The surface this antibody Fv covers on its target, a GIY-YIG nuclease family protein, combines hydrophobic strand residues, a helix rich in charged side chains, and stretches near both ends of the chain. Every structure and outcome here reflects a computational prediction of the interface, and none comes from a lab measurement.

Target sequence: MKSTAQDTNINPSKYHFVYILQCRDGSFYTGYAVNIEHRLREHQRGRGSKYVRSRLPVKLVYYEVYTSKESAMSREAEIKKMPRKKKEELIKNSGVRSQNSE

Starting Fv: VH: EVQLVQSGAEVKKPGESLKISCKGSGYNLNLAFIGWVRQMPGKGLEWMGYILIKYSDTRYSEKFKVQVTISADKSISTAYLQWSSLKASDTAMYYCARIMLALGLVGDADVWGQGTLVTVSS VL: DIVMTQTPLSLSVTPGQPASISCRSSQSLVDSYGDTLLHWYLQKPGQSPQLLIYEVSNRFSGVPDRFSGSGSGTDFTLKISRVEAEDVGVYYCMQTLQGPYTFGQGTKVEIK

Modelled complex:
């Protein structure tokens, strides 16, 4: 009898992420990625968006995970429109931690 | 403080059902991947599977798919590991852990529950 | 499944002396982005596992600098430059390249 295959690996290409970076000037950048770690490295190396490139260094302060690209991009748009106070509330409640915080 | 708190130790007989829990505090567990790890007495660690609580998106290792059910109640930030009919070979320590996909971590567990010892004997 | 093989399985160390643990994977742990998804955990006696080293050589938050990791491809090493009493426990390598995630058998480190 054939068994159903399972994948216990969290494969970044199977999930869609919406994230917030805090930039050097204190501003927030909202983005979308399928691999947050890789995308963050791109930003920090100056290969990301023009907005972030001019405001390095940055750090990841928030993310959300989605199973569809459409849902992630809709949420990205929603977060981009949020006032700063609302974004700060999201970040406060997330439990995301920077490995390189001092 | 971010914590995962597991339900207490269990002593059961073969054939009984059991559901153990892993409750998160200090952050919104609905944004989290929670994995379950088995450690048989005197043995190493084995990943059993995980759940993305927000969508109840569950994945199992092949070894465990028919042995256990992983589920969640997102309203109370809790993941579960459940057996419909325990066997003596299910005797082990069971850990839950938060799986991270950011800050250099791809599949690593940065926060662990204290463990739930399950003993199944006649 | 990717098989992770640790040597030695047990190590008894005089306090203040170095320790070295090897881990070999049955296939390369390099992903499509060029990252190597090999990690090290410590389980102290009676405790849950804790992350020590991620992606070969990066110390997790709060991990002392006497712990270092190295290696590439399929061969990896964890070193403790000067073993302290608090370092006793079982060390595991683990891969997250593909599911199921797999641990090595563990290396028990104790003070003699």
């Amino acid at each position: 009898m054939k068994s159903t295959a399972q994948d216990t690996n969290i494969n970044p290409s199977k999930y869609h992420f919406v994230y917030i970076l805090q930039c050097r000037d204190g501003s927030f950048y909202t983005g979308y990625a399928v691999n947050i770690e890789h995308r963050l490295r791109e930003h920090q190396r100056g290969r990301g968006s023009k907005y972030v490139r001019s405001r390095l260094p940055v750090k990841l302060v928030y993310y959300e995970v989605y199973t569809s690209k459409e849902s992630a991009m809709s949420r990205e748009a929603e977060i981009k429109k949020m006032p700063r106070k609302k974004k700060e509330e999201l970040i406060k409640n997330s439990g995301v931690r920077s490995q390189n915080s001092e | 403080e971010v914590q995962l708190v597991q339900s207490g130790a269990e002593v059961k007989k073969p054939g009984e059902s059991l559901k153990i829990s892993c409750k998160g505090s200090g952050y919104n567990l609905n944004l989290a991947f929670i994995g379950w790890v088995r450690q048989m007495p005197g043995k190493g660690l084995e990943w059993m599977g995980y759940i993305l609580i927000k969508y109840s998106d569950t994945r199992y290792s092949e070894k465990f798919k028919v042995q256990v059910t992983i589920s969640a109640d997102k309203s109370i930030s809790t993941a579960y590991l459940q057996w419909s009919s325990l066997k003596a070979s299910d005797t082990a320590m069971y850990y839950c852990a938060r799986i991270m996909l950011a800050l250099g971590l791809v599949g690593d567990a940065d926060v662990w529950g204290q463990g739930t010892l399950v003993t199944v004997s006649s | 499944d990717i098989v992770m093989t640790q040597t030695p399985l047990s190590l008894s160390v005089t306090p203040g002396q170095p320790a070295s643990i090897s881990c070999r994977s049955s296939q390369s742990l390099v992903d499509s982005y060029g990252d190597t998804l090999l990690h090290w955990y410590l389980q102290k006696p009676g405790q849950s596992p804790q992350l020590l080293i991620y992606e070969v050589s990066n110390r997790f938050s709060g991990v002392p600098d006497r712990f270092s990791g190295s290696g590439s491809g399929t061969d990896f090493t964890l070193k403790i430059s000067r073993v302290e009493a608090e370092d006793v426990g079982v060390y595991y390598c683990m891969q997250t390249l593909q599911g199921p995630y797999t641990f090595g058998q563990g290396t028990k480190v104790e003070i003699k």

Numbering runs sequentially along each chain, without an antibody scheme. At the start, heavy-chain F33, Y50 and L52 gather around target I10, Y15 and V65, while light-chain D35 and E55 form salt bridges with target R41. Each round modifies the reference, meaning the best design so far, and changes carry forward only when they improve on it.

Round 1 is heavy-chain N28P, and the modelled interaction stays about the same. Asparagine and proline both merely graze target N93 and S94, so there is probably little side-chain contact to lose.

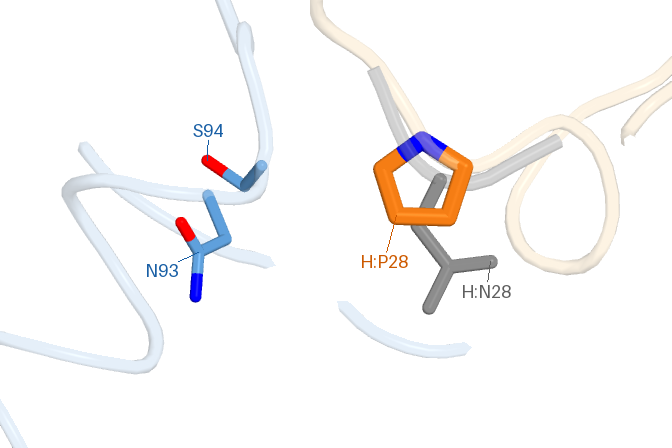
Heavy-chain N28P, with the old side chain in gray, the new one in orange, and target N93 and S94 in blue. Dashes in these pictures mark polar contacts in a single prediction; a bond that most other predictions lack is treated as absent in the text.

Round 2 pairs heavy-chain L105H with light-chain T96H and performs on par with the reference in silico. Where the leucine only brushes target E37, heavy-chain H105 hydrogen-bonds to target Q99; light-chain H96 hardly reaches the target. The pose shifts and heavy-chain I99 and L101 leave target I10, so gains and losses may cancel.

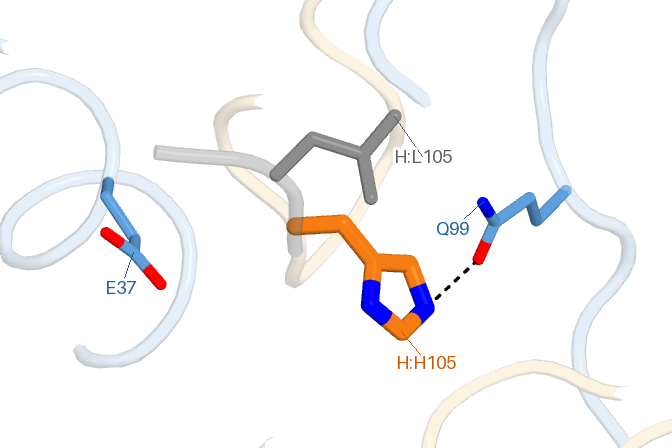
Heavy-chain L105H beside target E37 and Q99.

Round 3, heavy-chain K54I/L105Y, is expected to be a much weaker binder. In the reference, the lysine lies against target Y66 and hydrogen-bonds to it, a bond isoleucine's side chain cannot make. The variant has no reliable placement on the target, so contacts cannot show which change is responsible.

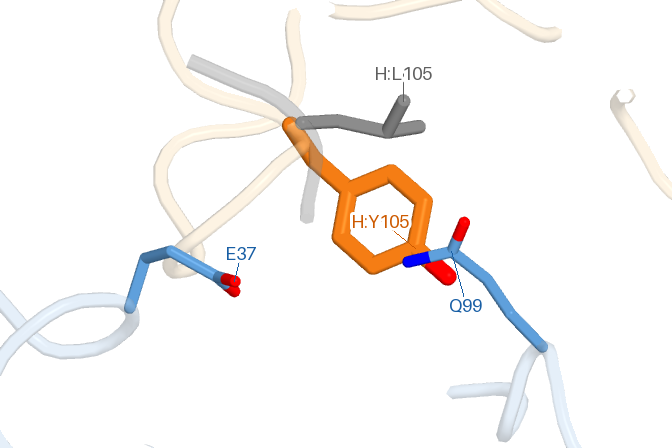
Heavy-chain L105Y laid onto the reference pose, near target E37 and Q99.

With heavy-chain F33E/Y50S in round 4, the modelled interaction gets far weaker. The phenylalanine covers target I10, Y15 and V65, and the tyrosine hydrogen-bonds to target Y15 and the N9 backbone. No trustworthy pose emerges for the variant. Replacing both rings with a charge and a small polar group plausibly leaves this hydrophobic patch poorly covered.

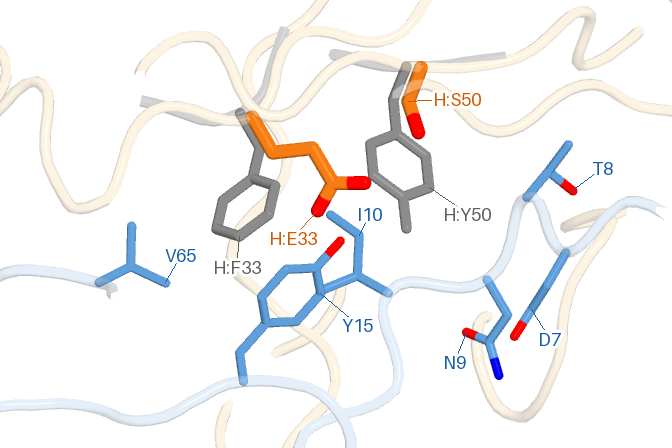
Heavy-chain F33E/Y50S laid onto the reference pose, with target N9, I10, Y15 and V65.

Round 5 combines heavy-chain Y55F with light-chain T96S and is expected to make little difference. Phenylalanine rests on target Y66 and T67 just as tyrosine does, suggesting the hydroxyl is dispensable. Light-chain position 96 has no lasting contact either way.

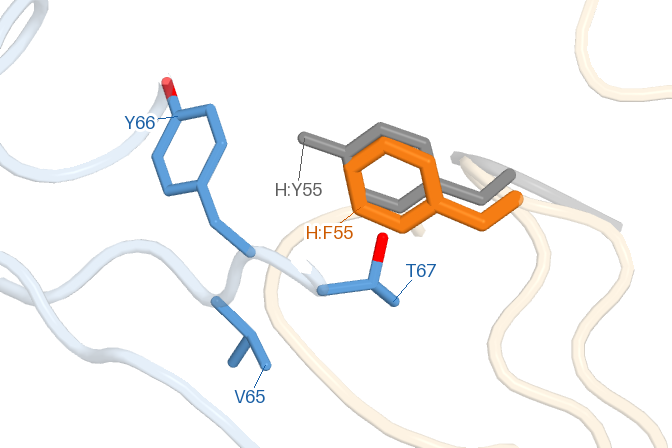
Heavy-chain Y55F with target V65, Y66 and T67.

Round 6, heavy-chain K54L with light-chain T96S, comes out level in silico. Leucine gives up the lysine's hydrogen bond to target Y66 and only skims V65, while the serine stays off the target. New hydrogen bonds from heavy-chain R59 and light-chain G99 to target N9 may offset the one heavy-chain Y50 loses there.

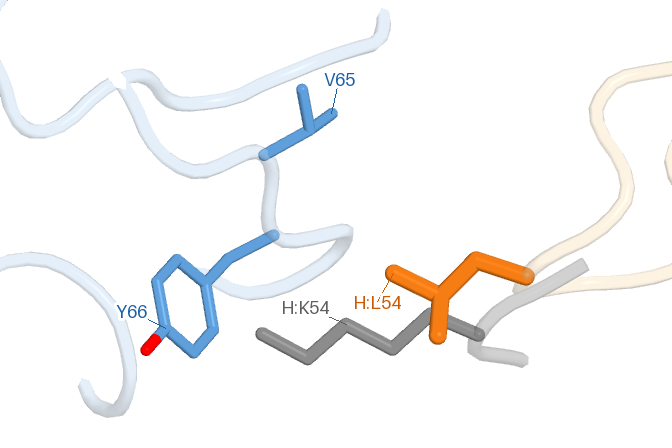
Heavy-chain K54L next to target V65 and Y66.

Round 7 introduces heavy-chain V106N/G107D, and the modelled interaction gets stronger. The valine leans on target P12, whereas the asparagine, in a shifted pose, hydrogen-bonds to the backbone of target V96. The aspartate forms a salt bridge with target K59 where glycine has no stable partner. Heavy-chain L31 also gains a backbone hydrogen bond to target Y63, though heavy-chain Y50 lets go of target I10 and Y15. The new polar pairings probably anchor CDR-H3, but neither change can be credited alone. Both enter the reference.

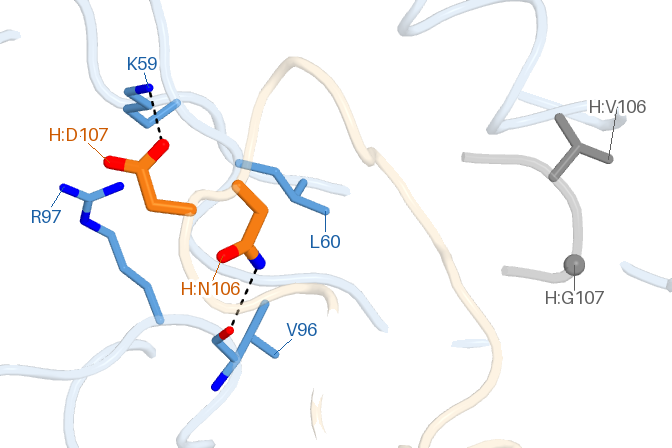
Heavy-chain V106N/G107D with target K59, V96 and R97, the earlier binder laid onto the new pose.

In round 8, heavy-chain G26L with light-chain G99W outperforms the reference in silico. The heavy-chain glycine sits just within reach of target G95, and the light-chain one of target T8 and N9. Neither larger replacement holds a steady contact, so the contacts do not explain the gain. Both changes carry forward.

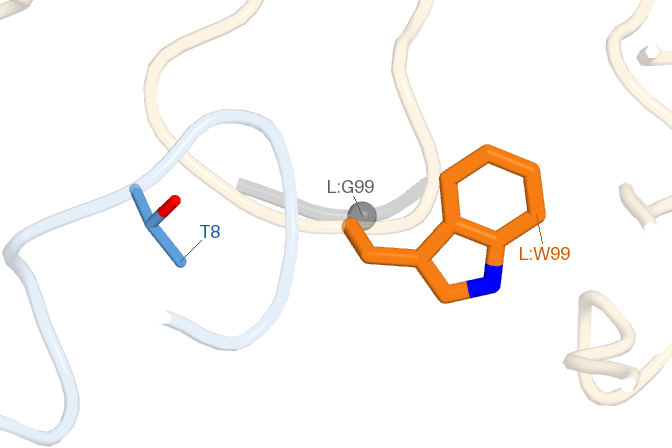
Light-chain G99W shown with target T8.

Round 9 takes heavy-chain K54I alone and leaves predicted binding essentially unchanged. The lysine's hydrogen bond, now to the backbone of target V65, disappears, and isoleucine finds no regular partner. That casts suspicion on heavy-chain L105Y in round 3, although the pose has moved since then.

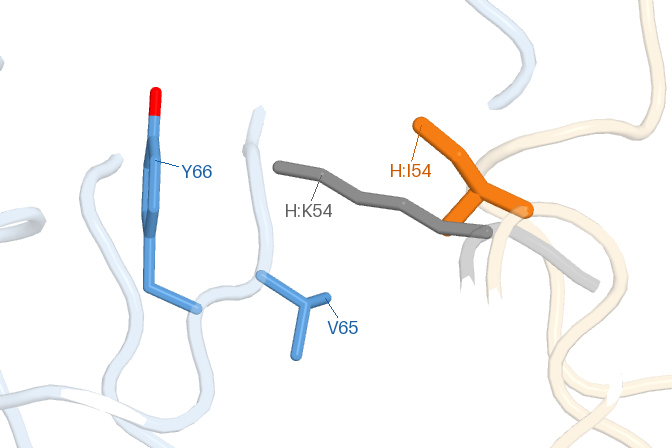
Heavy-chain K54I near target V65 and Y66.

Round 10 joins heavy-chain L105Y to light-chain Y33T, a combination expected to hurt. The leucine by now nestles among target L40, Q44 and V58, with a backbone hydrogen bond to L60. Tyrosine keeps that bond but loses V58, the pose shifts, and heavy-chain A102 comes off target L60. Light-chain T33 retains contact with target H38 and adds a hydrogen bond to R41. An oversized ring at heavy-chain 105 seems the likelier cause, though it is not isolated.

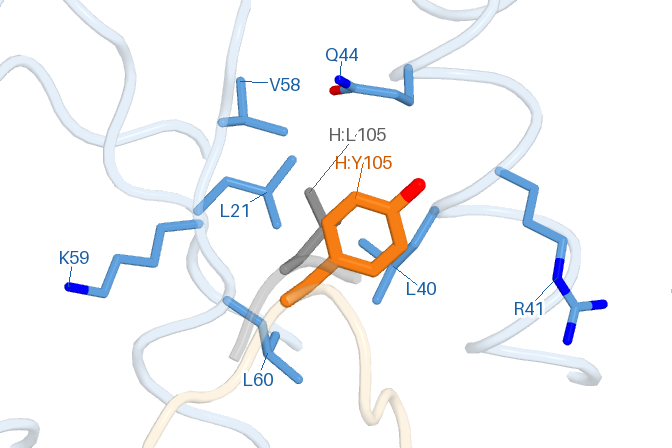
Heavy-chain L105Y among target L40, Q44, V58 and L60.

Heavy-chain F33T/L52F, in round 11, underperforms in silico. Heavy-chain F33 spans target I10, Y15, F17 and V65, but threonine reaches only I10. The new ring at heavy-chain 52 meets the same target Y15 and V65 as the leucine, so it apparently cannot replace the lost hydrophobic coverage.

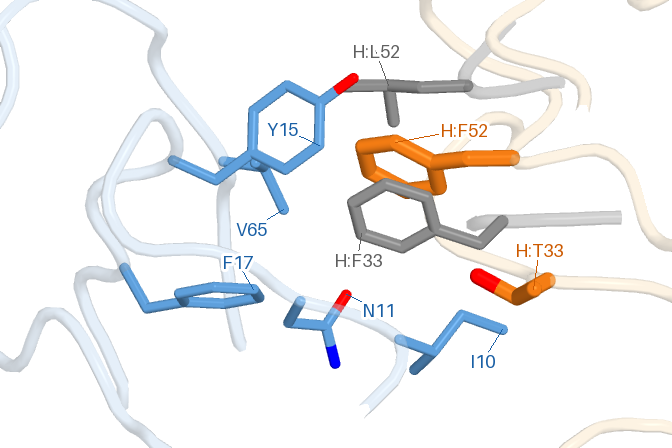
Heavy-chain F33T/L52F with target I10, Y15, F17 and V65.

Round 12 is heavy-chain L31H, which is expected to be a stronger binder. Both residues touch target E64 and bond to Y63 through their own backbone. Histidine trades contact with target S94 for V65 and hydrogen-bonds to the V65 backbone, while heavy-chain N28 gains a backbone bond to target N93. A compact ring with polar nitrogens likely suits this accessible strand backbone better than a plain hydrocarbon does. The change joins the reference.

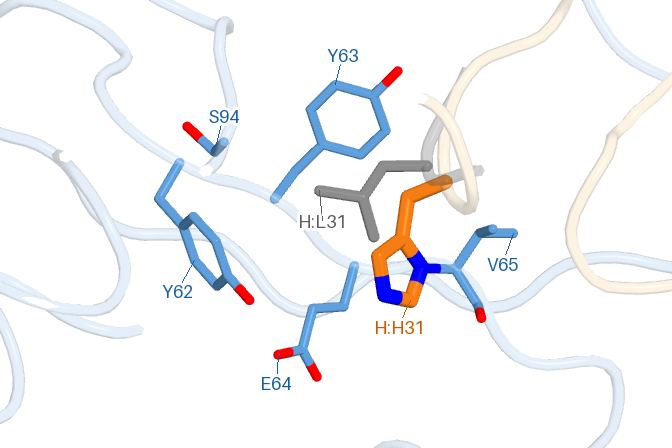
Heavy-chain L31H alongside target Y63, E64, V65 and S94.

For round 13, heavy-chain Y27I/L101I, the modelled interaction holds steady. Heavy-chain I27 keeps target G95 but drops S94, and heavy-chain I101 adds target I36 to the leucine's E37 and Y63. Both sites seem to tolerate this hydrophobic swap.

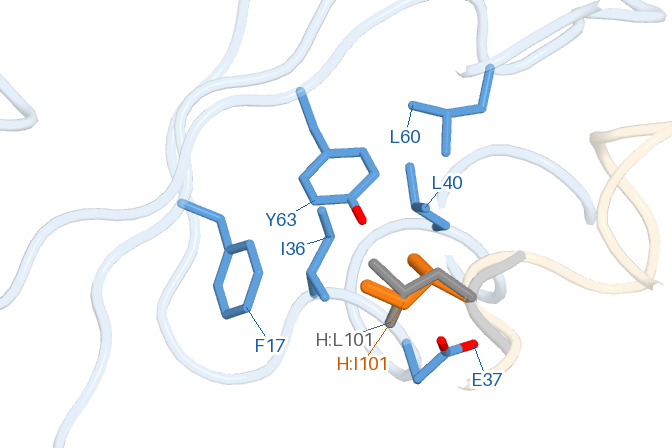
Heavy-chain L101I with target I36, E37 and Y63.

Round 14, light-chain Q98Y, is expected neither to help nor to hurt. Unlike the glutamine, which has no persistent contact, tyrosine lies against target A5 and Q6 and hydrogen-bonds to Q6. Contacts so near the target's N-terminus may be worth little if that segment is mobile.

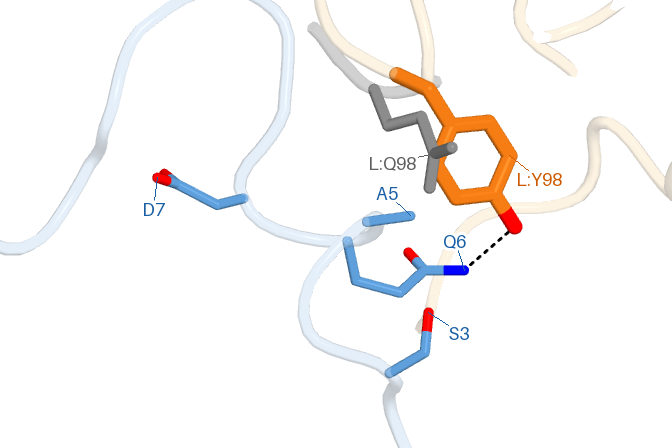
Light-chain Q98Y near target S3, A5, Q6 and D7.

Round 15 brings heavy-chain L101K with light-chain Y101N and roughly matches the reference in silico. Lysine exchanges the leucine's packing against target E37 and Y63 for a backbone hydrogen bond to E37. Neighboring heavy-chain M100 picks up target F17, I36 and E37, perhaps compensating. The asparagine preserves the tyrosine's hydrogen bond to target N9.

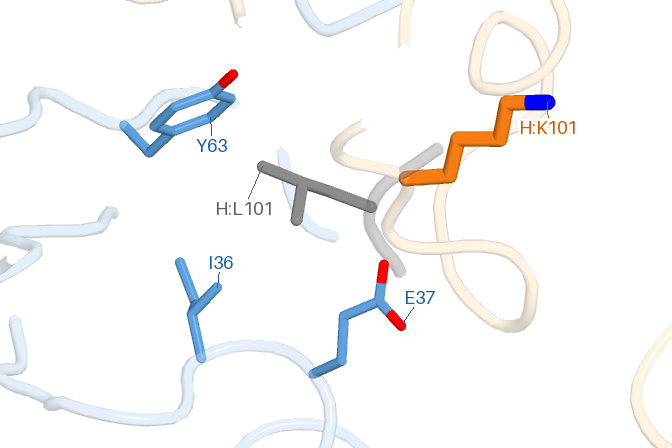
Heavy-chain L101K beside target I36, E37 and Y63.

Light-chain Y101Q, in round 16, makes no clear difference to the modelled interaction. Glutamine touches and hydrogen-bonds to target N9 as tyrosine does. Together with round 15, this suggests the ring is unnecessary here.

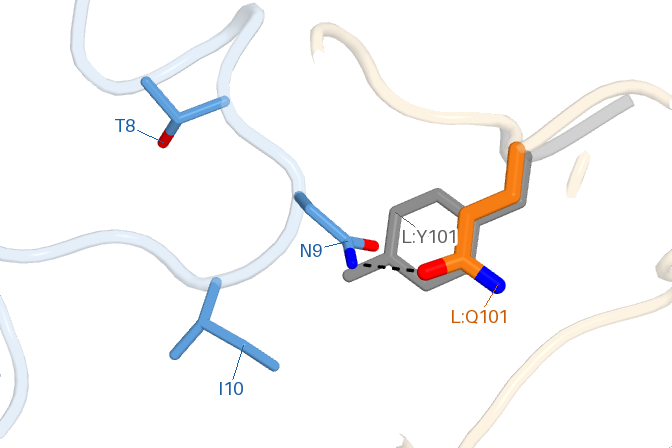
Light-chain Y101Q with target T8, N9 and I10.

Round 17, heavy-chain H31Y/L103Y, is expected to give a weaker binder. Heavy-chain Y31 retains the contacts with target Y63, E64 and V65 but lacks histidine's hydrogen bond to the V65 backbone, and heavy-chain K54 loses its own bond there. Heavy-chain Y103 only grazes target E37 and Q44, where leucine has no steady contact. This fits a preference for histidine, though heavy-chain Y55 picks up a bond to that backbone and the second change may contribute.

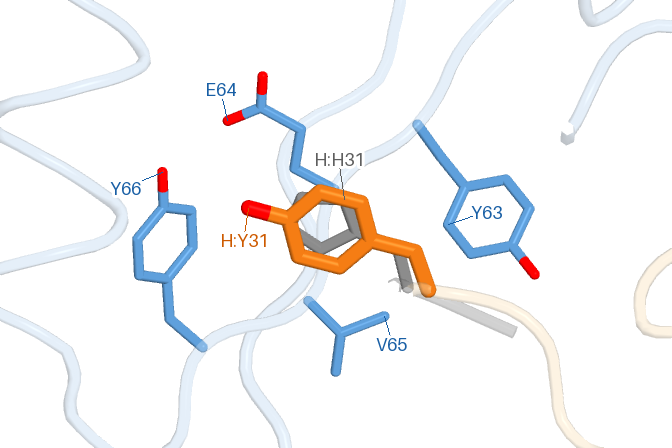
Heavy-chain H31Y along target Y63, E64, V65 and Y66.

In round 18, heavy-chain L103K/D108S underperforms in silico by a wide margin. The aspartate sits against target R97 and S98 and hydrogen-bonds to the S98 backbone; serine does none of this. Lysine, replacing an unengaged leucine, scarcely reaches target E37. The pose shifts, heavy-chain L101 and A102 lose their hold on E37, and light-chain E55 ends up near that same acid. Lost anchoring and charge repulsion are plausible causes, but the two changes cannot be separated.

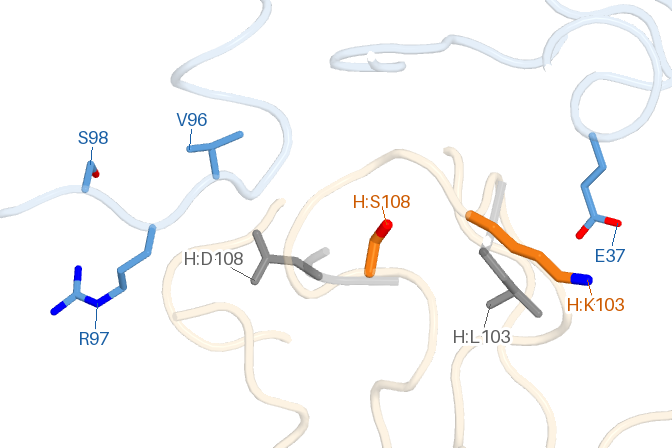
Heavy-chain L103K/D108S with target E37, V96, R97 and S98.

The best design overall is the round 12 variant, carrying heavy-chain G26L/L31H/V106N/G107D and light-chain G99W. It is expected to be a much stronger binder than the start, and its interface is predicted with confidence.

Final Fv: VH: EVQLVQSGAEVKKPGESLKISCKGSLYNLNHAFIGWVRQMPGKGLEWMGYILIKYSDTRYSEKFKVQVTISADKSISTAYLQWSSLKASDTAMYYCARIMLALGLNDDADVWGQGTLVTVSS VL: DIVMTQTPLSLSVTPGQPASISCRSSQSLVDSYGDTLLHWYLQKPGQSPQLLIYEVSNRFSGVPDRFSGSGSGTDFTLKISRVEAEDVGVYYCMQTLQWPYTFGQGTKVEIK

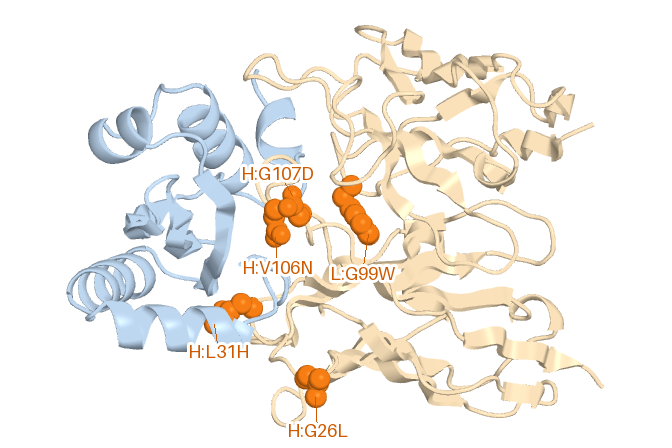
The whole final complex, with the target pale blue, the binder pale orange, and side chains that differ from the start as orange spheres.

Against this target, the predictions favor well-fitted hydrophobic contacts flanked by backbone hydrogen bonds and complementary charges. On the heavy chain, that means an aromatic at 33 over target I10, Y15 and F17, a leucine at 105 against target L40, Q44 and V58, and a histidine at 31 bonding to the target V65 backbone. They also favor a polar, acidic run in CDR-H3: heavy-chain N106 for target V96, heavy-chain D107 for target K59, and heavy-chain D108 for target R97 and S98. Light-chain D31, D35 and E55 pair with target R41 in the model, although no round varies them.

There appears to be latitude at heavy-chain 54 and 101 and light-chain 98 and 101, and extra contact with the target's N-terminal tail brings no predicted gain. The predictions disfavor variants with a small or charged residue at heavy-chain 33, tyrosine at heavy-chain 31 or 105, or serine in place of heavy-chain D108. Each of those warnings rests on paired changes, so it is firmer for the combination than for any single residue.